# Side-chain swaps in a minibinder for a Vibrio TfoX/Sxy protein

The target was a TfoX/Sxy family DNA transformation protein from Vibrio. The site lay mainly along the helix at the C-terminal end of its sequence, which faced two helices of a 77-residue minibinder.

Target sequence: MNAIELINSIQSFDFIDNINVKSMFGGKRIFANGVPFCQFYDGKLYFRASAVNVPQLTAQGFEQLVTYKNQSPVKHNYFVVQNAEVNDHEQLYLRLASSLDEALKEKSDTKINQRIKDLPNLRVQVERSLSKVGITSVSELRKQGPIEAFIKLKQDNANVSLELLYSLSAALKGIHKSVLSSQDKHLLRVSLEMEA

Starting binder: DYLRIKAKLYFLLGKAKAMNQDNPAVEKDFEQFTDDMIEFYREIKRNPGAFTTDEIIEKFEEIFNKFKKAYEEKKAQ

Backbone model:
Amino acid sequence: MNAIELINSIQSFDFIDNINVKSMFGGKRIFANGVPFCQFYDGKLYFRASAVNVPQLTAQGFEQLVTYKNQSPVKHNYFVVQNAEVNDHEQLYLRLASSLDEALKEKSDTKINQRIKDLPNLRVQVERSLSKVGITSVSELRKQGPIEAFIKLKQDNANVSLELLYSLSAALKGIHKSVLSSQDKHLLRVSLEMEA
Amino acid sequence: DYLRIKAKLYFLLGKAKAMNQDNPAVEKDFEQFTDDMIEFYREIKRNPGAFTTDEIIEKFEEIFNKFKKAYEEKKAQ
């Protein structure tokens, strides 16, 4: 699988709301909603590891990304995704979903406590509805994702509409729901049907 | 199992998304692809146990290949 095919595959994963690719360290770093979680470098795919997990991954024999600055090695918290995982959609999904989840947890630990009502499209009424179903923070909302959050809200109140799903998805992307493309809405409806 | 089905679906959705972005002429074919996926998944839910995991994956691929064929035909024009 080449880099373009791999990036396209990653873009399809349900935990990815907005993907950006930047050239960094002589490779391509991949961001979901501004959070870096994997990197393509020298023909290999790397996943980001949380700082607390780096020693365990090293002990397990995972190959760590090393680059050079003035001939000195610089170790990064990125580890090679094994070839068996790259070629298995289920294993790739699990690896990268876990990587993003850990990266989001690290980022939220360093943020001022942002409330759900402060996100675009979401008001205090939606924040209260999410709280009733156990989603009380932006961090938890990002972890659940828009599909799972909507399913929980619909189970609590059967009258919620697809407009709420679009509002949740756009909120996690940091955009107004009117900016969601027809393509994004169609993909959200497929995802909802599969997961509901 | 569920993870195999979920991973396959999202993989095909991503490929279809990229093809739709590449050539606006296939937008209606893309919408038909998503409608076909929704309708098939509703059929799975209405008929529990009627489909094996492999059968579901094969049908996903069939639906995607119909869209892929339309994409290839319109790309060649």

The target helix offered a hydrophobic strip of Leu187, Val190 and Met194, bordered by the polar or charged Gln183, His186, Arg189, Glu193 and Glu195. All structures and binding effects described here were computed rather than measured. A script made each variant by a single swap in the baseline, meaning the best design up to that point.

## Around the start of the target helix

The first swap took the binder's phenylalanine 30 to histidine. Phe30, in the second helix, had rested against target Gln183 and Leu187. The variant came out behind in the prediction, and the starting design remained the baseline. It could not be placed on the target with confidence, so its contacts were unknown. Histidine, being smaller and more polar, may have covered Leu187 less well.

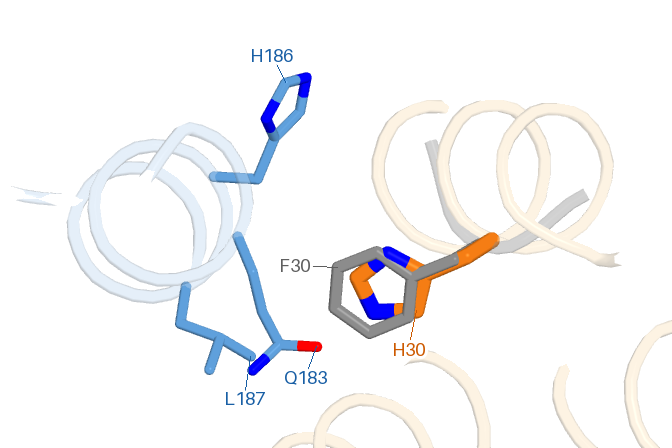
Phenylalanine 30 to histidine, overlaid on the baseline pose, with the old side chain in gray, the new one in orange and target Gln183, His186 and Leu187 in blue. Only one of the repeated predictions is pictured each time, with dashes for its possible hydrogen bonds; some don't hold up in repeat predictions, and the text doesn't count them.

## Along the binder's first helix

Next came alanine 18 to glutamate, at a binder position that only grazed target Asn8. This swap was expected to enhance affinity, and it entered the baseline. Glu18 found no steady partner on the target, while binder Leu3, Lys6 and Ala7 lost their respective contacts with target Leu94, Asp14 and Glu90. These changes did not explain the gain.

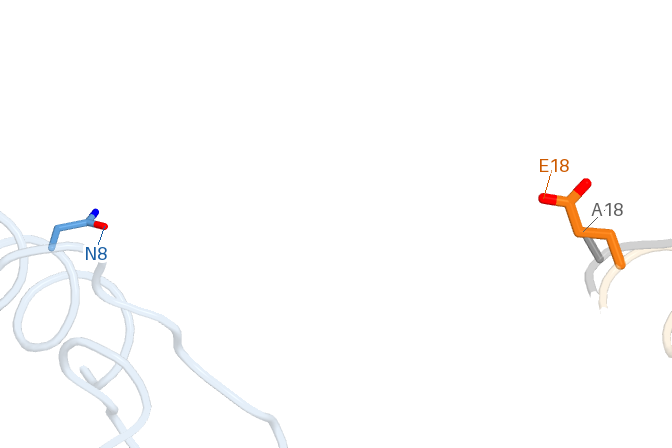
Alanine 18 to glutamate, shown with target Asn8.

Binder Tyr2 lay at the fringe of target Met194 and Glu195. Changing tyrosine 2 to glycine left predicted affinity about the same, so tyrosine stayed. Gly2 made no lasting target contact, which suggested that the ring had contributed little in this baseline.

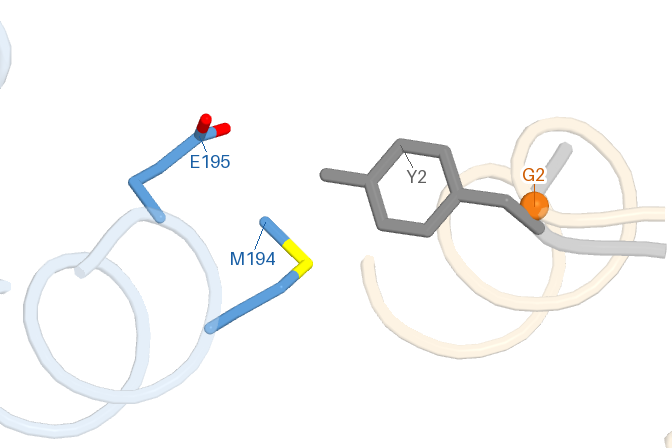
Tyrosine 2 to glycine, shown with target Met194 and Glu195.

The swap of lysine 17 to alanine shortened a binder side chain that had lain against target Gln183 and Leu187. The prediction put this variant ahead, and Ala17 was carried forward with Glu18. Alanine only brushed the same two residues, and farther along the interface binder Lys45 settled against target Glu193. One possible reason was that alanine favors a helix and avoids holding a flexible, charged chain beside a leucine.

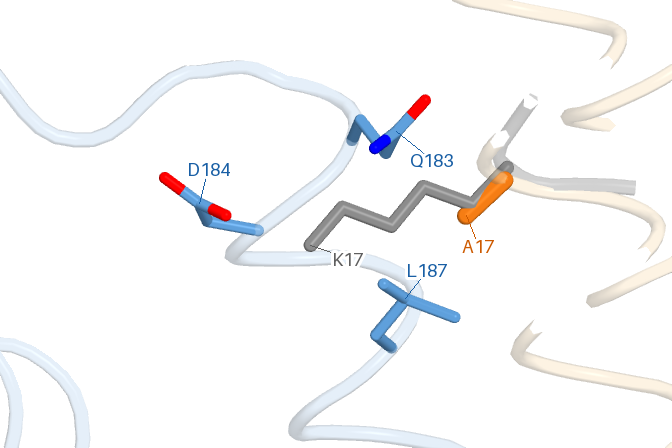
Lysine 17 to alanine, shown with target Gln183, Asp184 and Leu187.

## The polar borders of the site

In the binder's second helix, Asp35 formed a salt bridge with target Arg189. With the swap of aspartate 35 to lysine, the design fell far behind in the prediction and was set aside. No reliable bound arrangement emerged. Losing the bridge was a likely cause, perhaps compounded by placing a positive charge near the arginine.

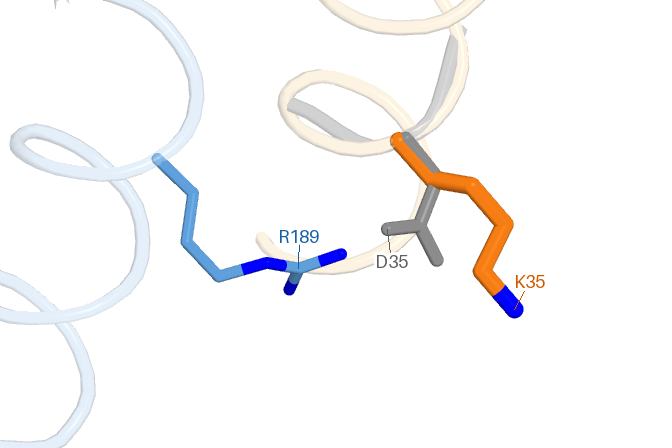
Aspartate 35 to lysine, overlaid on the baseline pose beside target Arg189.

Another variant changed asparagine 20 to leucine in the binder's first helix, where Asn20 had made a hydrogen bond to target Gln183. It was expected to reduce affinity greatly and was not kept. The position of the binder became uncertain. Leucine resembles asparagine in size, but its side chain cannot form hydrogen bonds, so the polar amide was probably what mattered.

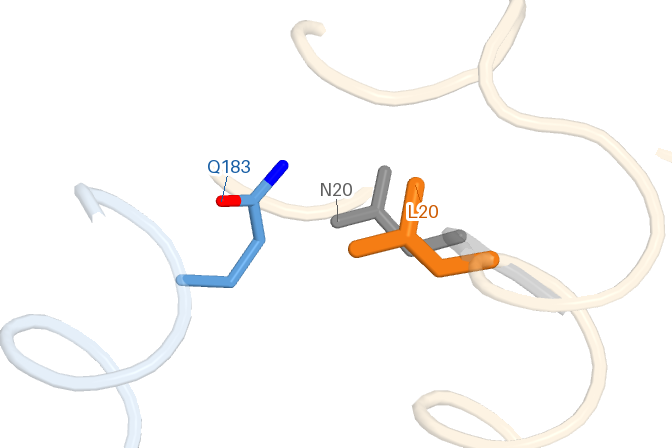
Asparagine 20 to leucine, shown with target Gln183.

Binder Lys45 lay against target Glu193, paired with its charge and donated a hydrogen bond to its backbone. Swapping lysine 45 to glycine sharply reduced predicted affinity, and lysine was retained. The variant had no dependable placement on the target. Glycine removed the side chain behind all those interactions and may also have loosened the second helix.

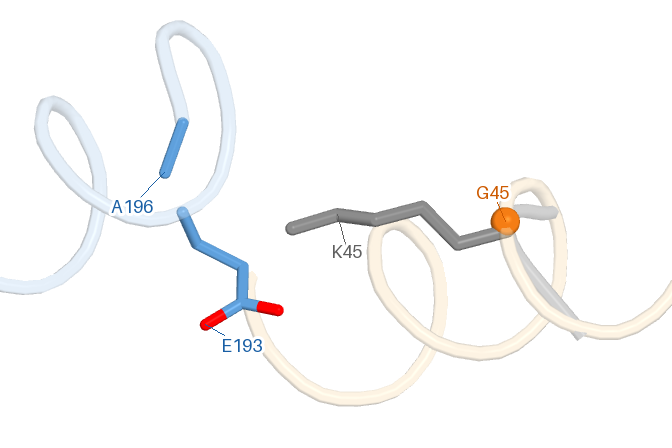
Lysine 45 to glycine, overlaid on the baseline pose with target Glu193 and Ala196.

The binder's salt-bridge partner for target Arg189 was then changed again, this time from aspartate 35 to phenylalanine. The variant came out far behind in the prediction, leaving the baseline unchanged. Its binding geometry was also unresolved. Since a neutral ring and a positive chain both fared badly, the simplest inference was that the position needed its negative charge.

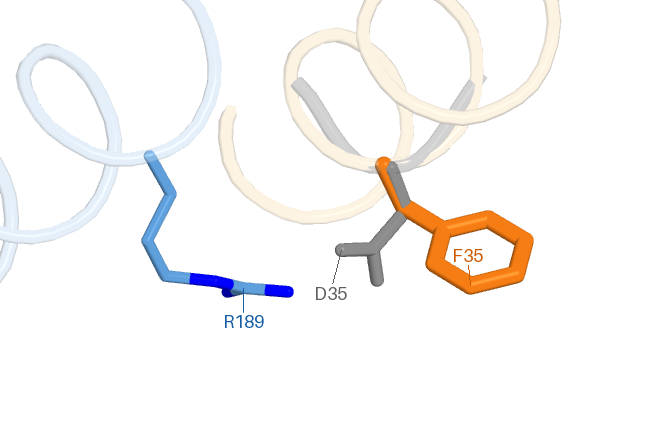
Aspartate 35 to phenylalanine, overlaid on the baseline pose beside target Arg189.

## Around target Met194

The next swap, tyrosine 41 to leucine, replaced a ring in the binder's second helix that leaned on target Glu193 and Met194. It was expected to enhance affinity greatly, and Leu41 joined the baseline. Leucine touched the same two residues, while binder Lys6 no longer lay against target Met194, nor binder Lys45 against target Glu193, although Lys45 kept its polar bonds. A compact aliphatic side chain may have fitted beside the methionine better than an aromatic ring. Two residues can share the same neighbors and still differ in fit.

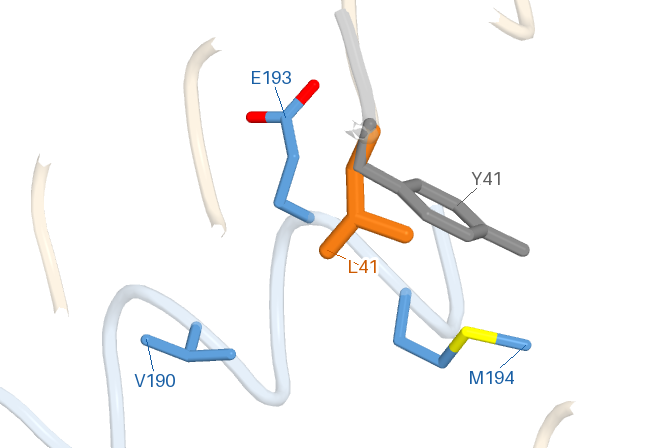
Tyrosine 41 to leucine, shown with target Val190, Glu193 and Met194.

In this baseline, binder Tyr2 rested on target Met194. The swap of tyrosine 2 to leucine came out level in the prediction and was not adopted. Leu2 scarcely reached the methionine, but binder Lys6 gained packing against target Met194 and Glu195, possibly making up the difference.

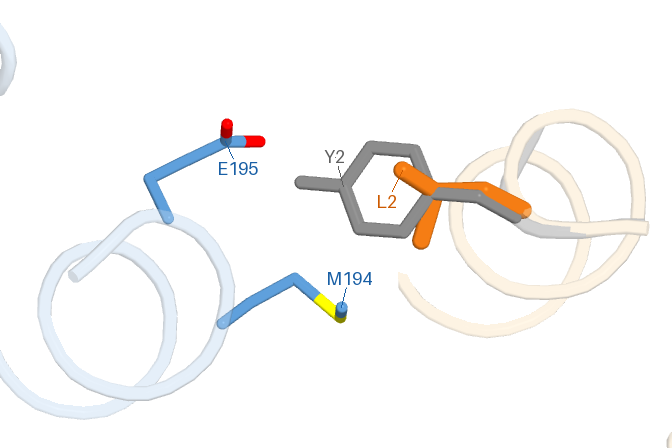
Tyrosine 2 to leucine, shown with target Met194 and Glu195.

## Along the binder's second helix

Changing glutamate 27 to glutamine removed a charge from a binder residue that just skimmed target Ser182. Predicted affinity hardly moved, and Glu27 stayed. Gln27 touched the serine just as lightly, and binder Lys6 gained packing against target Glu195. The charge at this peripheral position seemed to matter little.

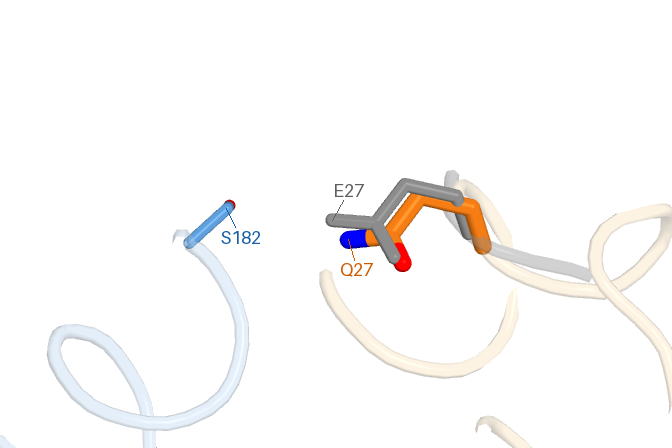
Glutamate 27 to glutamine, shown with target Ser182.

Binder Thr34 sat in the middle of the interface, against target His186 and Val190. Swapping threonine 34 to tyrosine put the design far behind in the prediction, and the variant was dropped. Tyr34 kept both neighbors, but binder Asn20 lost its hydrogen bond to target Gln183. Binder Phe30 also came away from target Leu187, and the bridge from binder Asp35 to target Arg189 broke. The large ring probably crowded the interface and pushed these pairs apart.

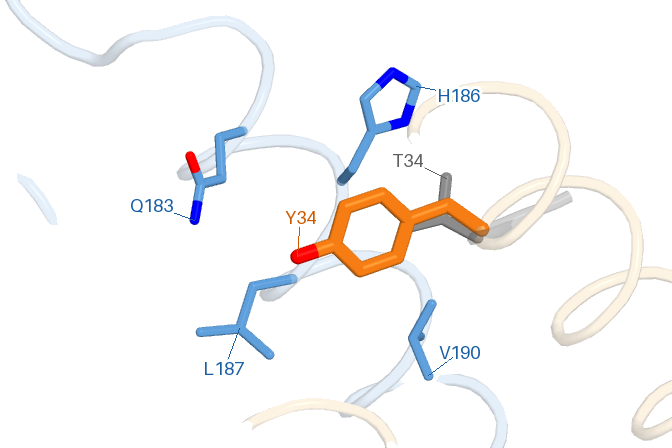
Threonine 34 to tyrosine, shown with target Gln183, His186, Leu187 and Val190.

One turn along, isoleucine 38 to valine trimmed a binder side chain nestled among target Arg189, Val190 and Glu193. The prediction showed no clear difference, so the baseline kept isoleucine. Valine reached the same residues, and binder Phe30 picked up a contact with target His186. Either branched hydrophobic side chain apparently filled the space adequately.

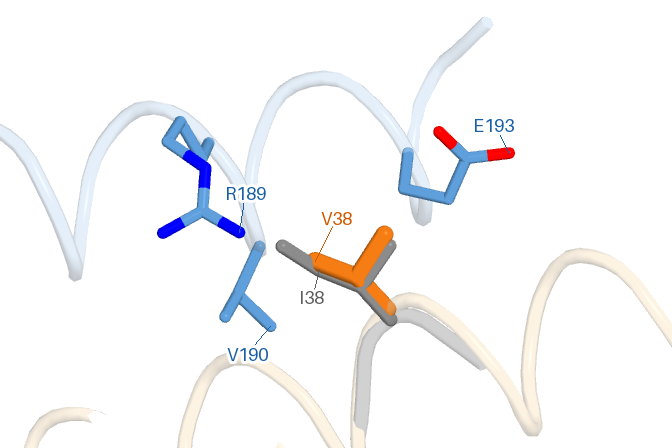
Isoleucine 38 to valine, shown with target Arg189, Val190 and Glu193.

The swap of leucine 41 to phenylalanine returned to the binder position beside target Glu193 and Met194. It was expected to reduce affinity, and leucine remained. Phe41 kept both contacts, while target Met194 gained binder Lys6 and Tyr10 as neighbors and lost binder Tyr2. With both aromatic residues trailing leucine, the bulk or shape of the ring seemed a likelier drawback than tyrosine's hydroxyl alone.

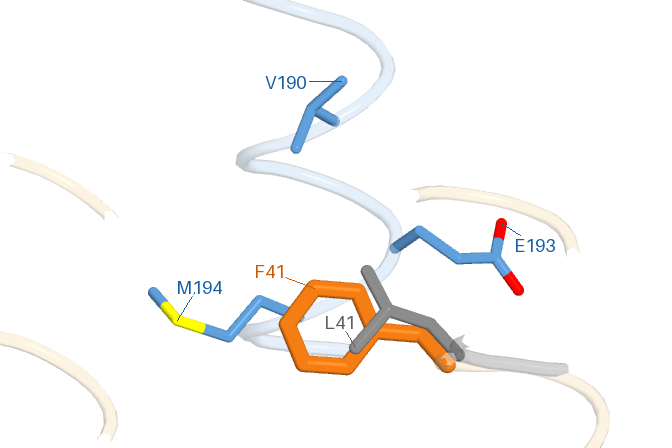
Leucine 41 to phenylalanine, shown with target Val190, Glu193 and Met194.

Binder Glu31 lay alongside target His186, and glutamate 31 to arginine reversed its charge. The variant roughly tied with the baseline in the prediction and was not carried forward. Arg31 still rested on the histidine, and binder Lys6 added packing against target Glu195. The contact at position 31 probably depended more on the side chain's carbon stem than on its charge.

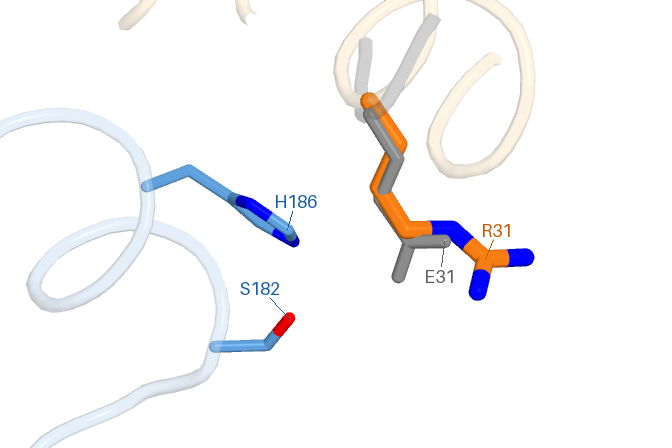
Glutamate 31 to arginine, shown with target Ser182 and His186.

Changing phenylalanine 30 to valine replaced the binder ring that covered target Gln183 and Leu187. Predicted affinity dropped steeply, and Phe30 was retained. Val30 made only a glancing contact with target His186. Binder Leu13 lost target Leu187, while binder Tyr10 gained it and gave up its contact with target Ser191 and its hydrogen bond to target Glu195. Binder Lys6 and Ala17 gained contacts with target Met194 and Gln183, respectively. Together with the histidine variant, this suggested that a large hydrophobic side chain here helped seat both binder helices.

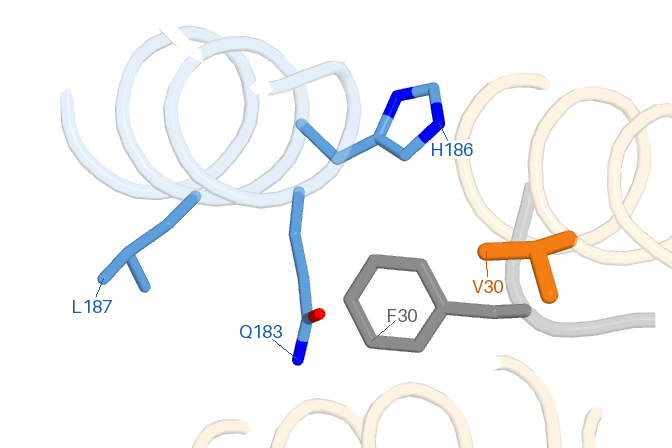
Phenylalanine 30 to valine, shown with target Gln183, His186 and Leu187.

## The interface as a whole

The best design combined alanine 18 to glutamate, lysine 17 to alanine and tyrosine 41 to leucine. It came out far ahead of the starting binder in the prediction, with a confidently modelled interface.

Final binder: DYLRIKAKLYFLLGKAAEMNQDNPAVEKDFEQFTDDMIEFLREIKRNPGAFTTDEIIEKFEEIFNKFKKAYEEKKAQ

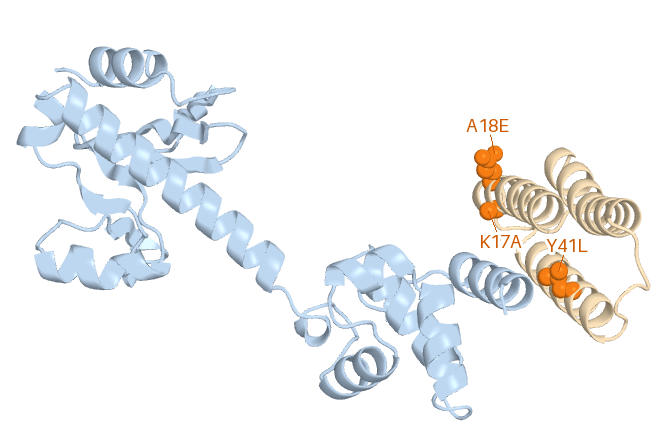
The final complex, with the target in pale blue, the binder in pale orange and the changed side chains Ala17, Glu18 and Leu41 as orange spheres.

The predictions favored a binder that covered the target's Leu187, Val190 and Met194 with side chains of suitable size: a large hydrophobic ring at binder position 30, a small residue such as threonine at 34, isoleucine or valine at 38, and leucine at 41. Binder Leu9, Leu13 and Met37 also lined this strip but were never varied. Alanine was preferred to lysine at 17, and glutamate to alanine at 18, the latter for no evident reason.

Along the borders, the predictions favored matched polar partners, with binder Asn20 facing target Gln183, binder Asp35 facing target Arg189 and binder Lys45 facing target Glu193. Binder positions 2, 27 and 31 tolerated the swaps tried. For predicted affinity, the changes to avoid were removing those polar partners, putting an aromatic ring at 34 or 41, and making position 30 smaller or more polar.